# Tuning a nanobody against a DUF6961 family protein

The target was a DUF6961 family protein from an unclassified Novosphingobium.

Target sequence: MSPRPILDMQMTENRHLWACALEVERQHGEDASSFALQRANELEALGAFEGARAWRAIHLRIGVLGAGGDCAWQ

Starting nanobody, numbered sequentially along the chain: QVQLQESGGGLVQPGGSLRLSCAASGSIFSVLRSGWYRQTPGNQRELVATILAGGRTNYADSLKGRFTISRENAENTVYLQMNSLKPEDTAIYYCKYLVLLPGGNVEYYWGQGTQVTVSS

Modelled complex:
């Protein structure tokens, strides 16, 4: 197996997580962060741990997008 | 890698309008957020407005209603429409982008700034 397919899959996953974060933000606006966290918690409670991990990664990315991140001078 | 170019600044009378533009060029996978900041001598840069890739906007409270941020998705260009300008709006205006690069890193980029002067 070529190392490039493995790297491409990792970059594709990161791009997918960002696309998901952007779509959740578009759909839920100011509620996006709480929505993503609630989904992660619901999946964890059901034992769907891989899905829960993905939603926590989405939640973190929504935090980066947040308007509050620009309130402090950078 | 990524370069931002502001334009549209200049001299305008009180009550007038200006439209600033900021075009991004270079290797970009996705623009996550764009924004405008301004700076007067002796002060730190202050937030004017931001727009997320999904379209959600945020404005400094004191500027709400007079300034509008918008985006042209196809050309990675963000605009700031400034109406009812006042002398206190005189500043250097900077654009800032939050960018997802093809390599996966997320980075901020600043423009060089464009001067807006509001004076009779």
């Amino acid at each position: 197996m070529s190392p490039r397919p493995i790297l491409d899959m990792q970059m594709t996953e990161n791009r997918h997580l960002w696309a998901c974060a952007l779509e959740v933000e578009r759909q839920h606006g100011e509620d996006a962060s709480s929505f993503a966290l609630q989904r992660a918690n619901e999946l964890e409670a059901l034992g769907a741990f891989e899905g829960a991990r993905a939603w926590r990664a989405i939640h973190l990315r929504i935090g980066v997008l947040g308007a509050g991140g620009d309130c402090a001078w950078q | 890698q990524v370069q931002l170019q502001e334009s549209g600044g200049g001299l305008v009378q009180p009550g007038g309008s200006l439209r600033l533009s900021c075009a991004a060029s270079g290797s970009i996978f996705s623009v996550l957020r764009s924004g405008w900041y301004r700076q007067t001598p002796g002060n730190q840069r202050e937030l004017v407005a931001t727009i997320l890739a999904g379209g959600r906007t945020n404005y400094a409270d004191s500027l709400k209603g007079r300034f509008t941020i918008s985006r042209e998705n196809a050309e990675n260009t963000v605009y700031l429409q400034m109406n009812s300008l006042k002398p206190e709006d005189t500043a250097i205006y900077y654009c800032k982008y939050l960018v997802l690069l093809p390599g996966g890193n997320v980075e901020y980029y600043w423009g060089q700034g464009t001067q807006v002067t509001v004076s009779s």

All structures and outcomes here were computed by a prediction model rather than measured, and real binding may differ.

## 1. L52I + R56T + L100K

In the starting binder, L52 in CDR2 lay against target E25 and L65, while R56 touched target G29 and formed a salt bridge with E25. L100 in CDR3 rested on target W18.

Predicted binding was far weaker, so the starting sequence remained the working design. The mutant could not be placed reliably. Removing a salt bridge and putting a charge beside tryptophan may both have hurt.

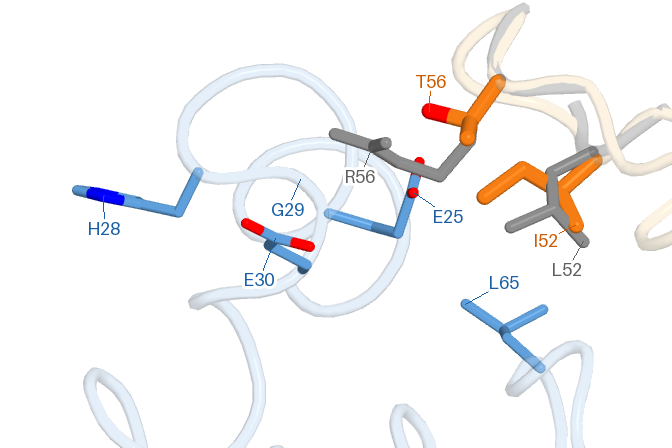
R56T and L52I overlaid on the earlier pose near target E25, G29 and L65, with old side chains gray, new ones orange and target residues blue. Here and below, any dashes link polar atoms that lie close in one sampled model; the text counts only contacts that most of the models share.

## 2. L98F + V106Q

In CDR3, L98 only grazed target V64, and V106 leaned on target W18.

This mutant was a better predicted binder and became the working design. F98 reached target W18, V64 and W73, while Q106 hydrogen-bonded to target N14 and W18. The ring probably filled spare room, and the amide added bonds that valine's side chain cannot make.

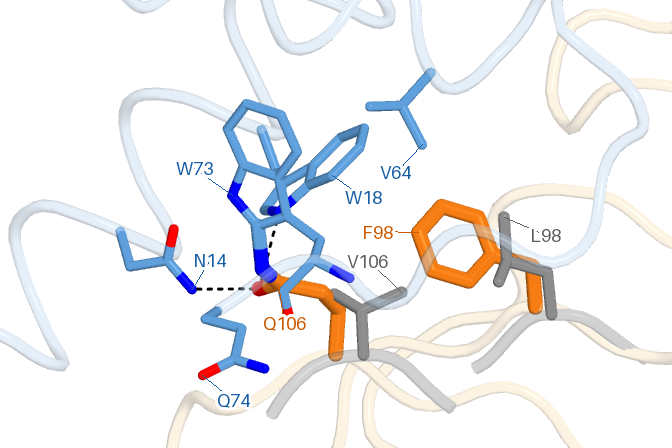
V106Q and L98F beside target N14, W18, V64 and W73.

## 3. R33K

R33 in CDR1 hydrogen-bonded to the target backbone at V64 and L65.

Lysine ranked better and was kept. It preserved those bonds, packed against L65 and formed a salt bridge with target D70, which binder L47 and T50 now also touched. Its more compact charged group may have let the target loop settle closer.

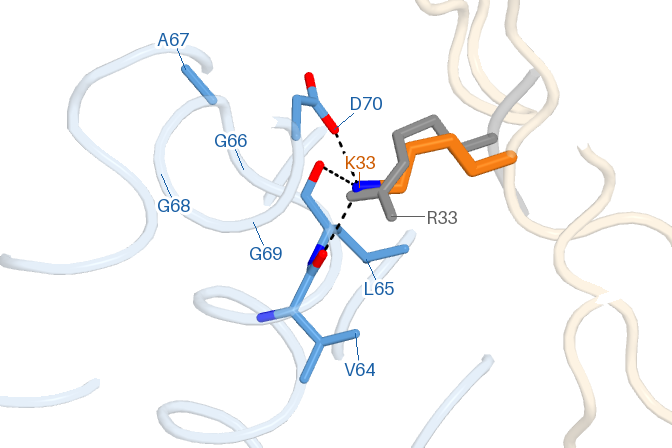
R33K along the target stretch from V64 to D70.

## 4. N58K + G104A

N58 in CDR2 touched target A67 and hydrogen-bonded to D70. In CDR3, the backbone of G104 bonded to target N14.

Predicted binding was about the same, and neither change was kept. K58 paired with D70 and A104 reached target M11, but binder T50 lost D70, perhaps offsetting the gains.

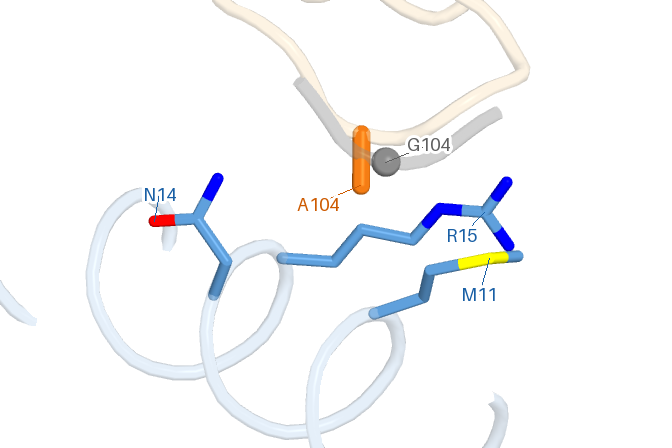
G104A near target M11, N14 and R15.

## 5. L52N + R56L + L100F + Y108Q

Binder L52 and R56 both contacted target E25, L100 sat on target W18, and Y108 in CDR3 brushed target V64.

The combination ranked worse and was dropped. F100 spread across target M11, N14, R15 and W18, but the pose shifted and the salt bridges to target E25 and D70 disappeared. The extra packing apparently did not cover the losses.

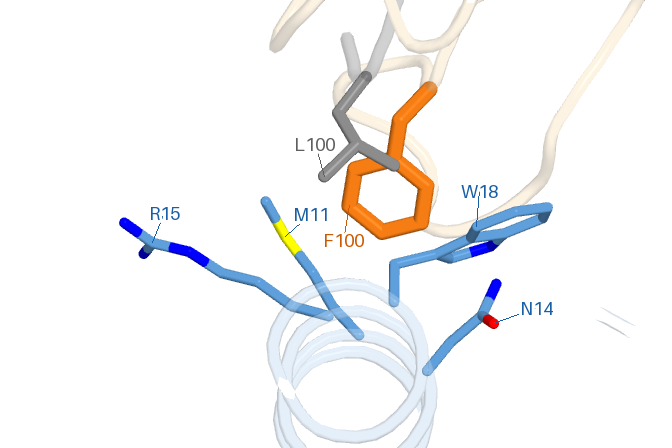
L100F beside target M11, N14, R15 and W18.

## 6. T50M + N58T + L101V

T50 and N58 in CDR2 both hydrogen-bonded to target D70, while L101 in CDR3 scarcely reached target R15.

The mutant ranked about level with the working design, which stayed. M50 moved onto target G66 and A67, and T58 had no lasting contact. Binder Y37 and K96 took over D70, suggesting that this aspartate could accept different partners.

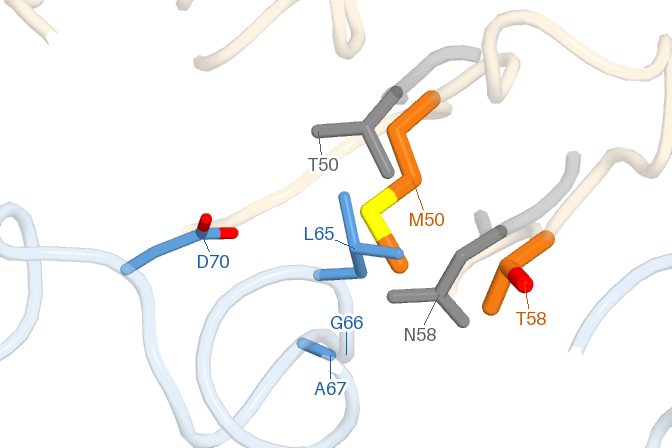
T50M and N58T near target G66, A67 and D70.

## 7. K33F + N58V + K96M

Binder K33 bonded to the target backbone and, like N58, engaged target D70. K96 in CDR3 lay at the edge of target W73.

This was a far poorer predicted binder and was discarded. No reliable pose emerged, though hydrophobic replacements plausibly left the target's backbone oxygens and D70 short of partners.

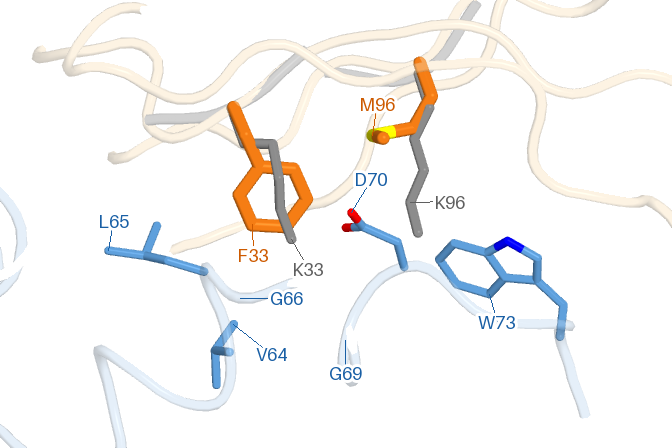
K33F and K96M overlaid on the earlier pose near target V64, L65, D70 and W73.

## 8. R56N + K96R + F98Y + L101M

Binder R56 paired with target E25, and F98 packed against target W18 and V64. Binder K96 and L101 made only glancing contacts.

These changes were expected to hurt and were not kept. Y98 packed as before, but N56 traded the salt bridge for a bond to E25's backbone, and binder Q106 lost its hydrogen bond to W18. Either loss could have contributed.

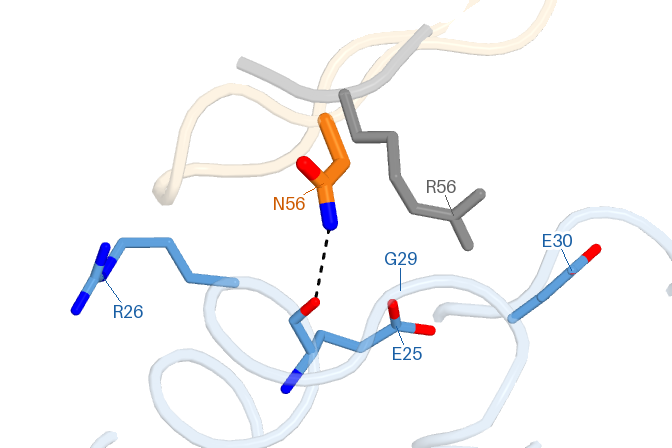
R56N beside target E25, R26 and G29.

## 9. F98W

Binder F98 nestled against target W18 and V64.

With tryptophan, predicted binding was much weaker, so phenylalanine stayed. The new ring lay against target D70 and W73 instead, and binder L47 and T50 lost D70. It was probably too large for the original space.

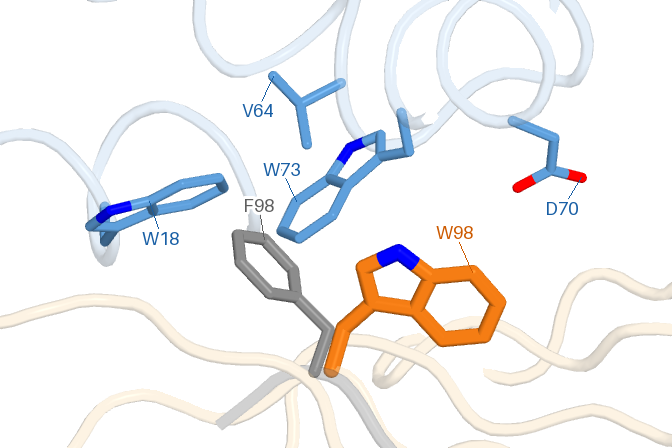
F98W among target W18, V64, D70 and W73.

## 10. Q106L

Binder Q106 hydrogen-bonded to target N14 and W18 and also packed against W18.

Leucine ranked worse and was rejected. It retained the packing but neither bond, and binder K33 lost some contacts too. As with the original valine, a hydrophobic side chain seemed to leave polar partners unused.

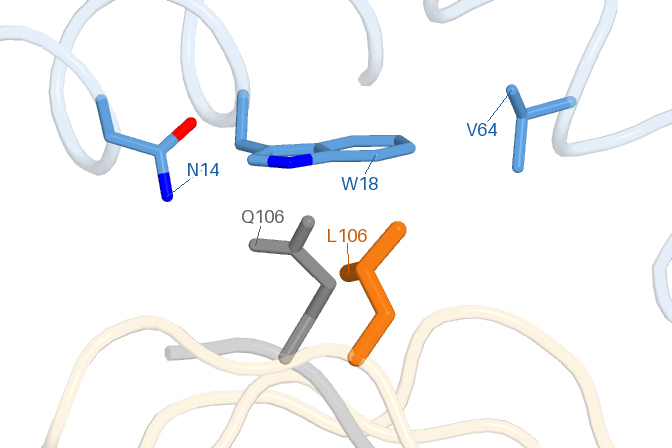
Q106L near target N14, W18 and V64.

## 11. K33L + T50S + L100S + Y108M

Binder K33 and T50 engaged target D70, with K33 also holding the nearby backbone. L100 rested on target W18, and Y108 skimmed target V64.

The mutant ranked far worse and was dropped. In a shifted pose, L33 packed against target L65 and G68 without lysine's bonds, and both serines made little contact. Lost polar anchoring and lost packing probably added up.

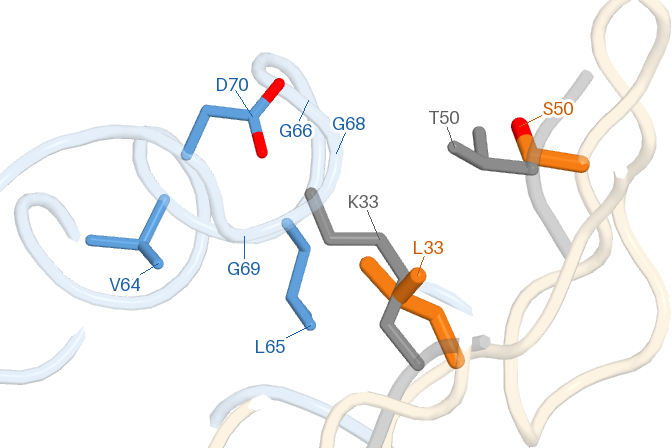
K33L and T50S near target V64, L65, G68 and D70.

## 12. F29L + R56Y + L100V

F29 in CDR1 lay against target R15, R56 against target E25 and G29, and L100 against target W18.

The result was a much poorer predicted binder, and nothing was kept. L29 still reached R15, but Y56 lost E25 and V100 hardly met W18. The missing salt bridge and the shorter side chain at 100 were both plausible causes.

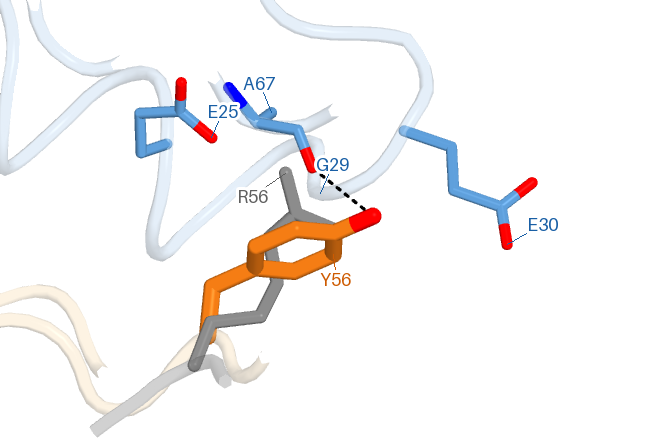
R56Y beside target E25, G29 and E30.

## 13. L52D + L100F + L101Y + Y108F

Binder L52 contacted target E25 and L65, and L100 contacted target W18. Binder L101 and Y108 sat at the margins.

Predicted binding was far weaker, leaving the working design unchanged. Without a trustworthy pose, contacts could not explain this, although D52 might have repelled E25.

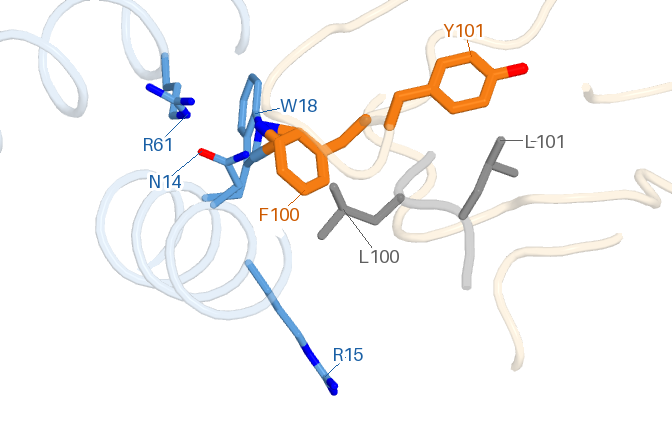
L100F and L101Y with target N14, R15, W18 and R61.

## 14. F29S + T50H + L52Y + K96V

Binder F29 touched target R15, T50 bonded to target D70, L52 met target E25 and L65, and K96 grazed target W73.

The set was expected to hurt and was left behind. Y52 kept leucine's partners, but the other new residues made little contact, and binder K33 lost its salt bridge. The losses seemed to go largely uncompensated.

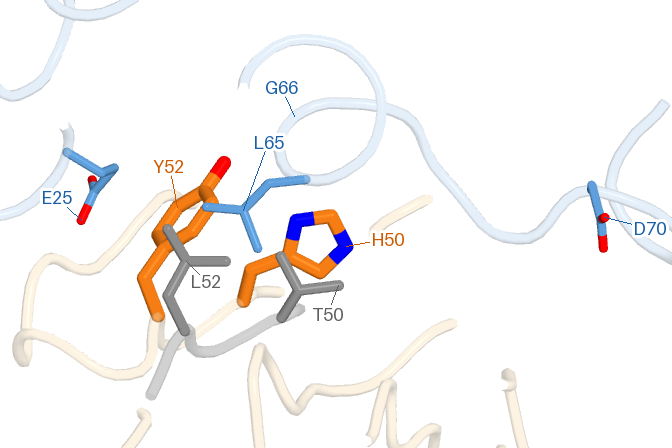
L52Y and T50H near target E25, L65 and D70.

## 15. L52R + R56I + K96G + P102R

Binder L52 packed against target E25 and L65, while R56 supplied the salt bridge to E25. In CDR3, K96 brushed target W73, and P102's backbone bonded to target R15.

Predicted binding was stronger, and all four changes entered the working design. R52 took over the salt bridge while still touching L65, I56 preserved the packing, and R102 kept the backbone bond. Position 52 may have offered a better approach to E25, but no change was tested alone. The gain came even though binder K33 lost its salt bridge to target D70.

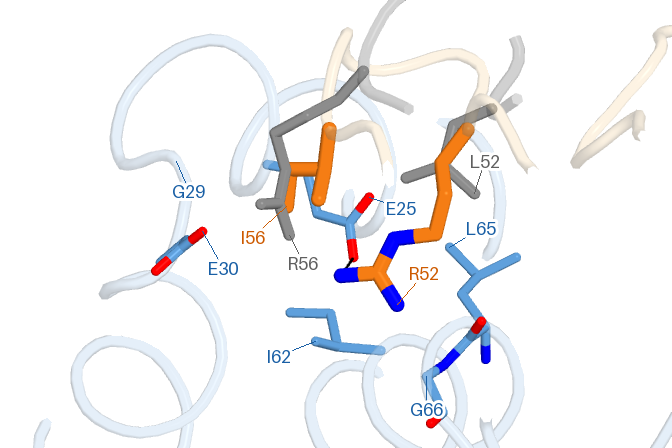
L52R and R56I around target E25, G29 and L65.

## 16. A53G + G54S + G96K

In CDR2, A53 rested on target L22, and G54 only skirted target L22, E25 and R26. Binder G96 scarcely met target W73.

This mutant ranked better and became the working design. G53 largely gave up L22, but S54 packed there and hydrogen-bonded to E25, while the restored K96 lay against W73. Either the extra partner for E25 or lysine's long chain against the ring could have helped.

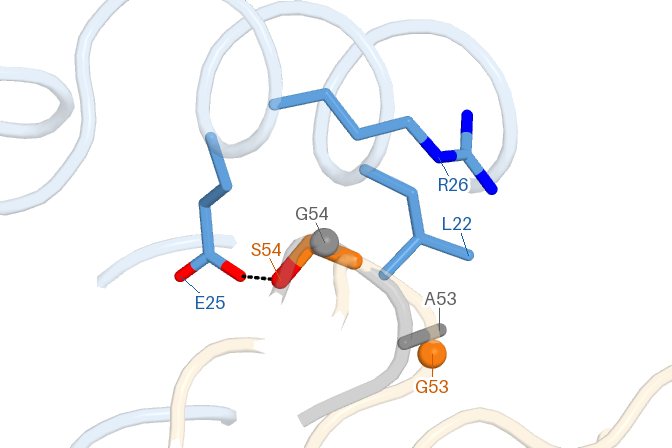
G54S and A53G beside target L22, E25 and R26.

## 17. T50D

By now, binder T50 had only a faint contact with target W73.

Aspartate made little predicted difference and was not kept. It found no steady partner, suggesting that position 50 contributed little in this pose.

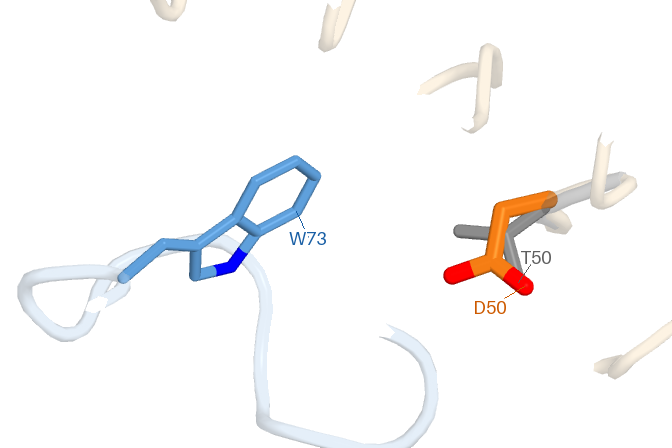
T50D with target W73.

## 18. F29Q + K96L

Binder F29 leaned on target R15, and K96 on target W73.

The ranking was essentially unchanged, and the working design stayed. Q29 only grazed R15, while binder positions 33, 37, 96 and 108 stopped packing against W73. The contacts did not explain why this cost so little.

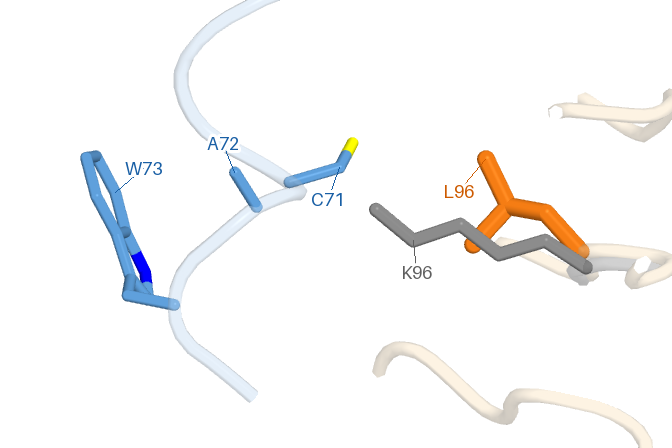
K96L near target C71, A72 and W73.

## 19. K33M + F98M + L100W

Binder K33 now bonded to the target backbone at L65 and A67. F98 touched target W18, V64, L65 and W73, and L100 touched target R15 and W18.

These changes were expected to hurt badly and were discarded. M33 lacked lysine's bonds, and M98 retained only W18. W100 added target N14, but binder R102 and G104 lost their backbone bonds, possibly because the bulky ring displaced CDR3.

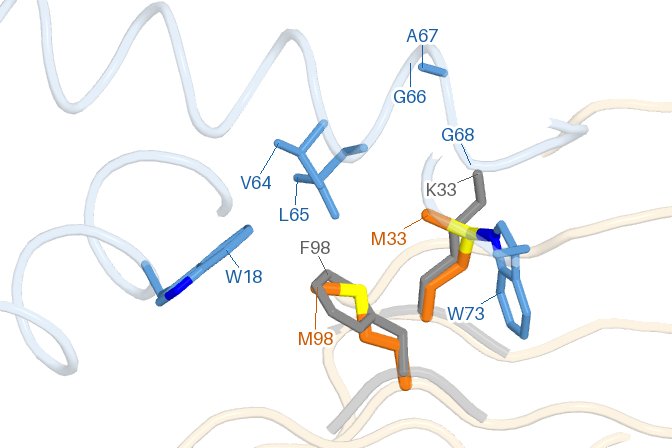
K33M and F98M among target W18, V64, L65, A67 and W73.

## What this target wants from a binder

Mutant 16 was the best design overall and a far better predicted binder than the start. It carried R33K + L52R + A53G + G54S + R56I + L98F + P102R + V106Q, and its interface was modelled with confidence.

Final sequence: QVQLQESGGGLVQPGGSLRLSCAASGSIFSVLKSGWYRQTPGNQRELVATIRGSGITNYADSLKGRFTISRENAENTVYLQMNSLKPEDTAIYYCKYFVLLRGGNQEYYWGQGTQVTVSS

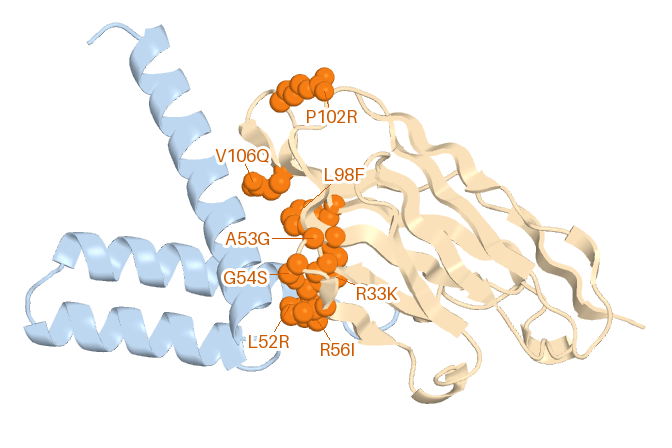
The final complex, with the target pale blue, the binder pale orange and side chains that differ from the start as orange spheres.

Around target W18, the predictions favored well-sized packing with polar support. That meant phenylalanine at binder position 98 and glutamine at 106, bonding to target N14 and W18. Leucine stayed at 100: every mutant replacing it ranked worse, though each carried other changes. Binder positions 102 and 104 held target R15 and N14 through their backbones.

Near target L65, they favored lysine at binder position 33 to donate hydrogen bonds to the backbone, while a salt bridge to target D70 appeared dispensable. At target E25, they favored a positive partner, best supplied by binder R52 alongside a hydrogen-bonding S54 and a hydrophobic I56. Binder positions 29, 50 and 96 appeared more tolerant.

The clearest things to avoid were tryptophan at 98 and leucine at 106, each tested alone. Combined changes also argued against hydrophobic residues at binder position 33 and against leaving target E25 without a salt bridge.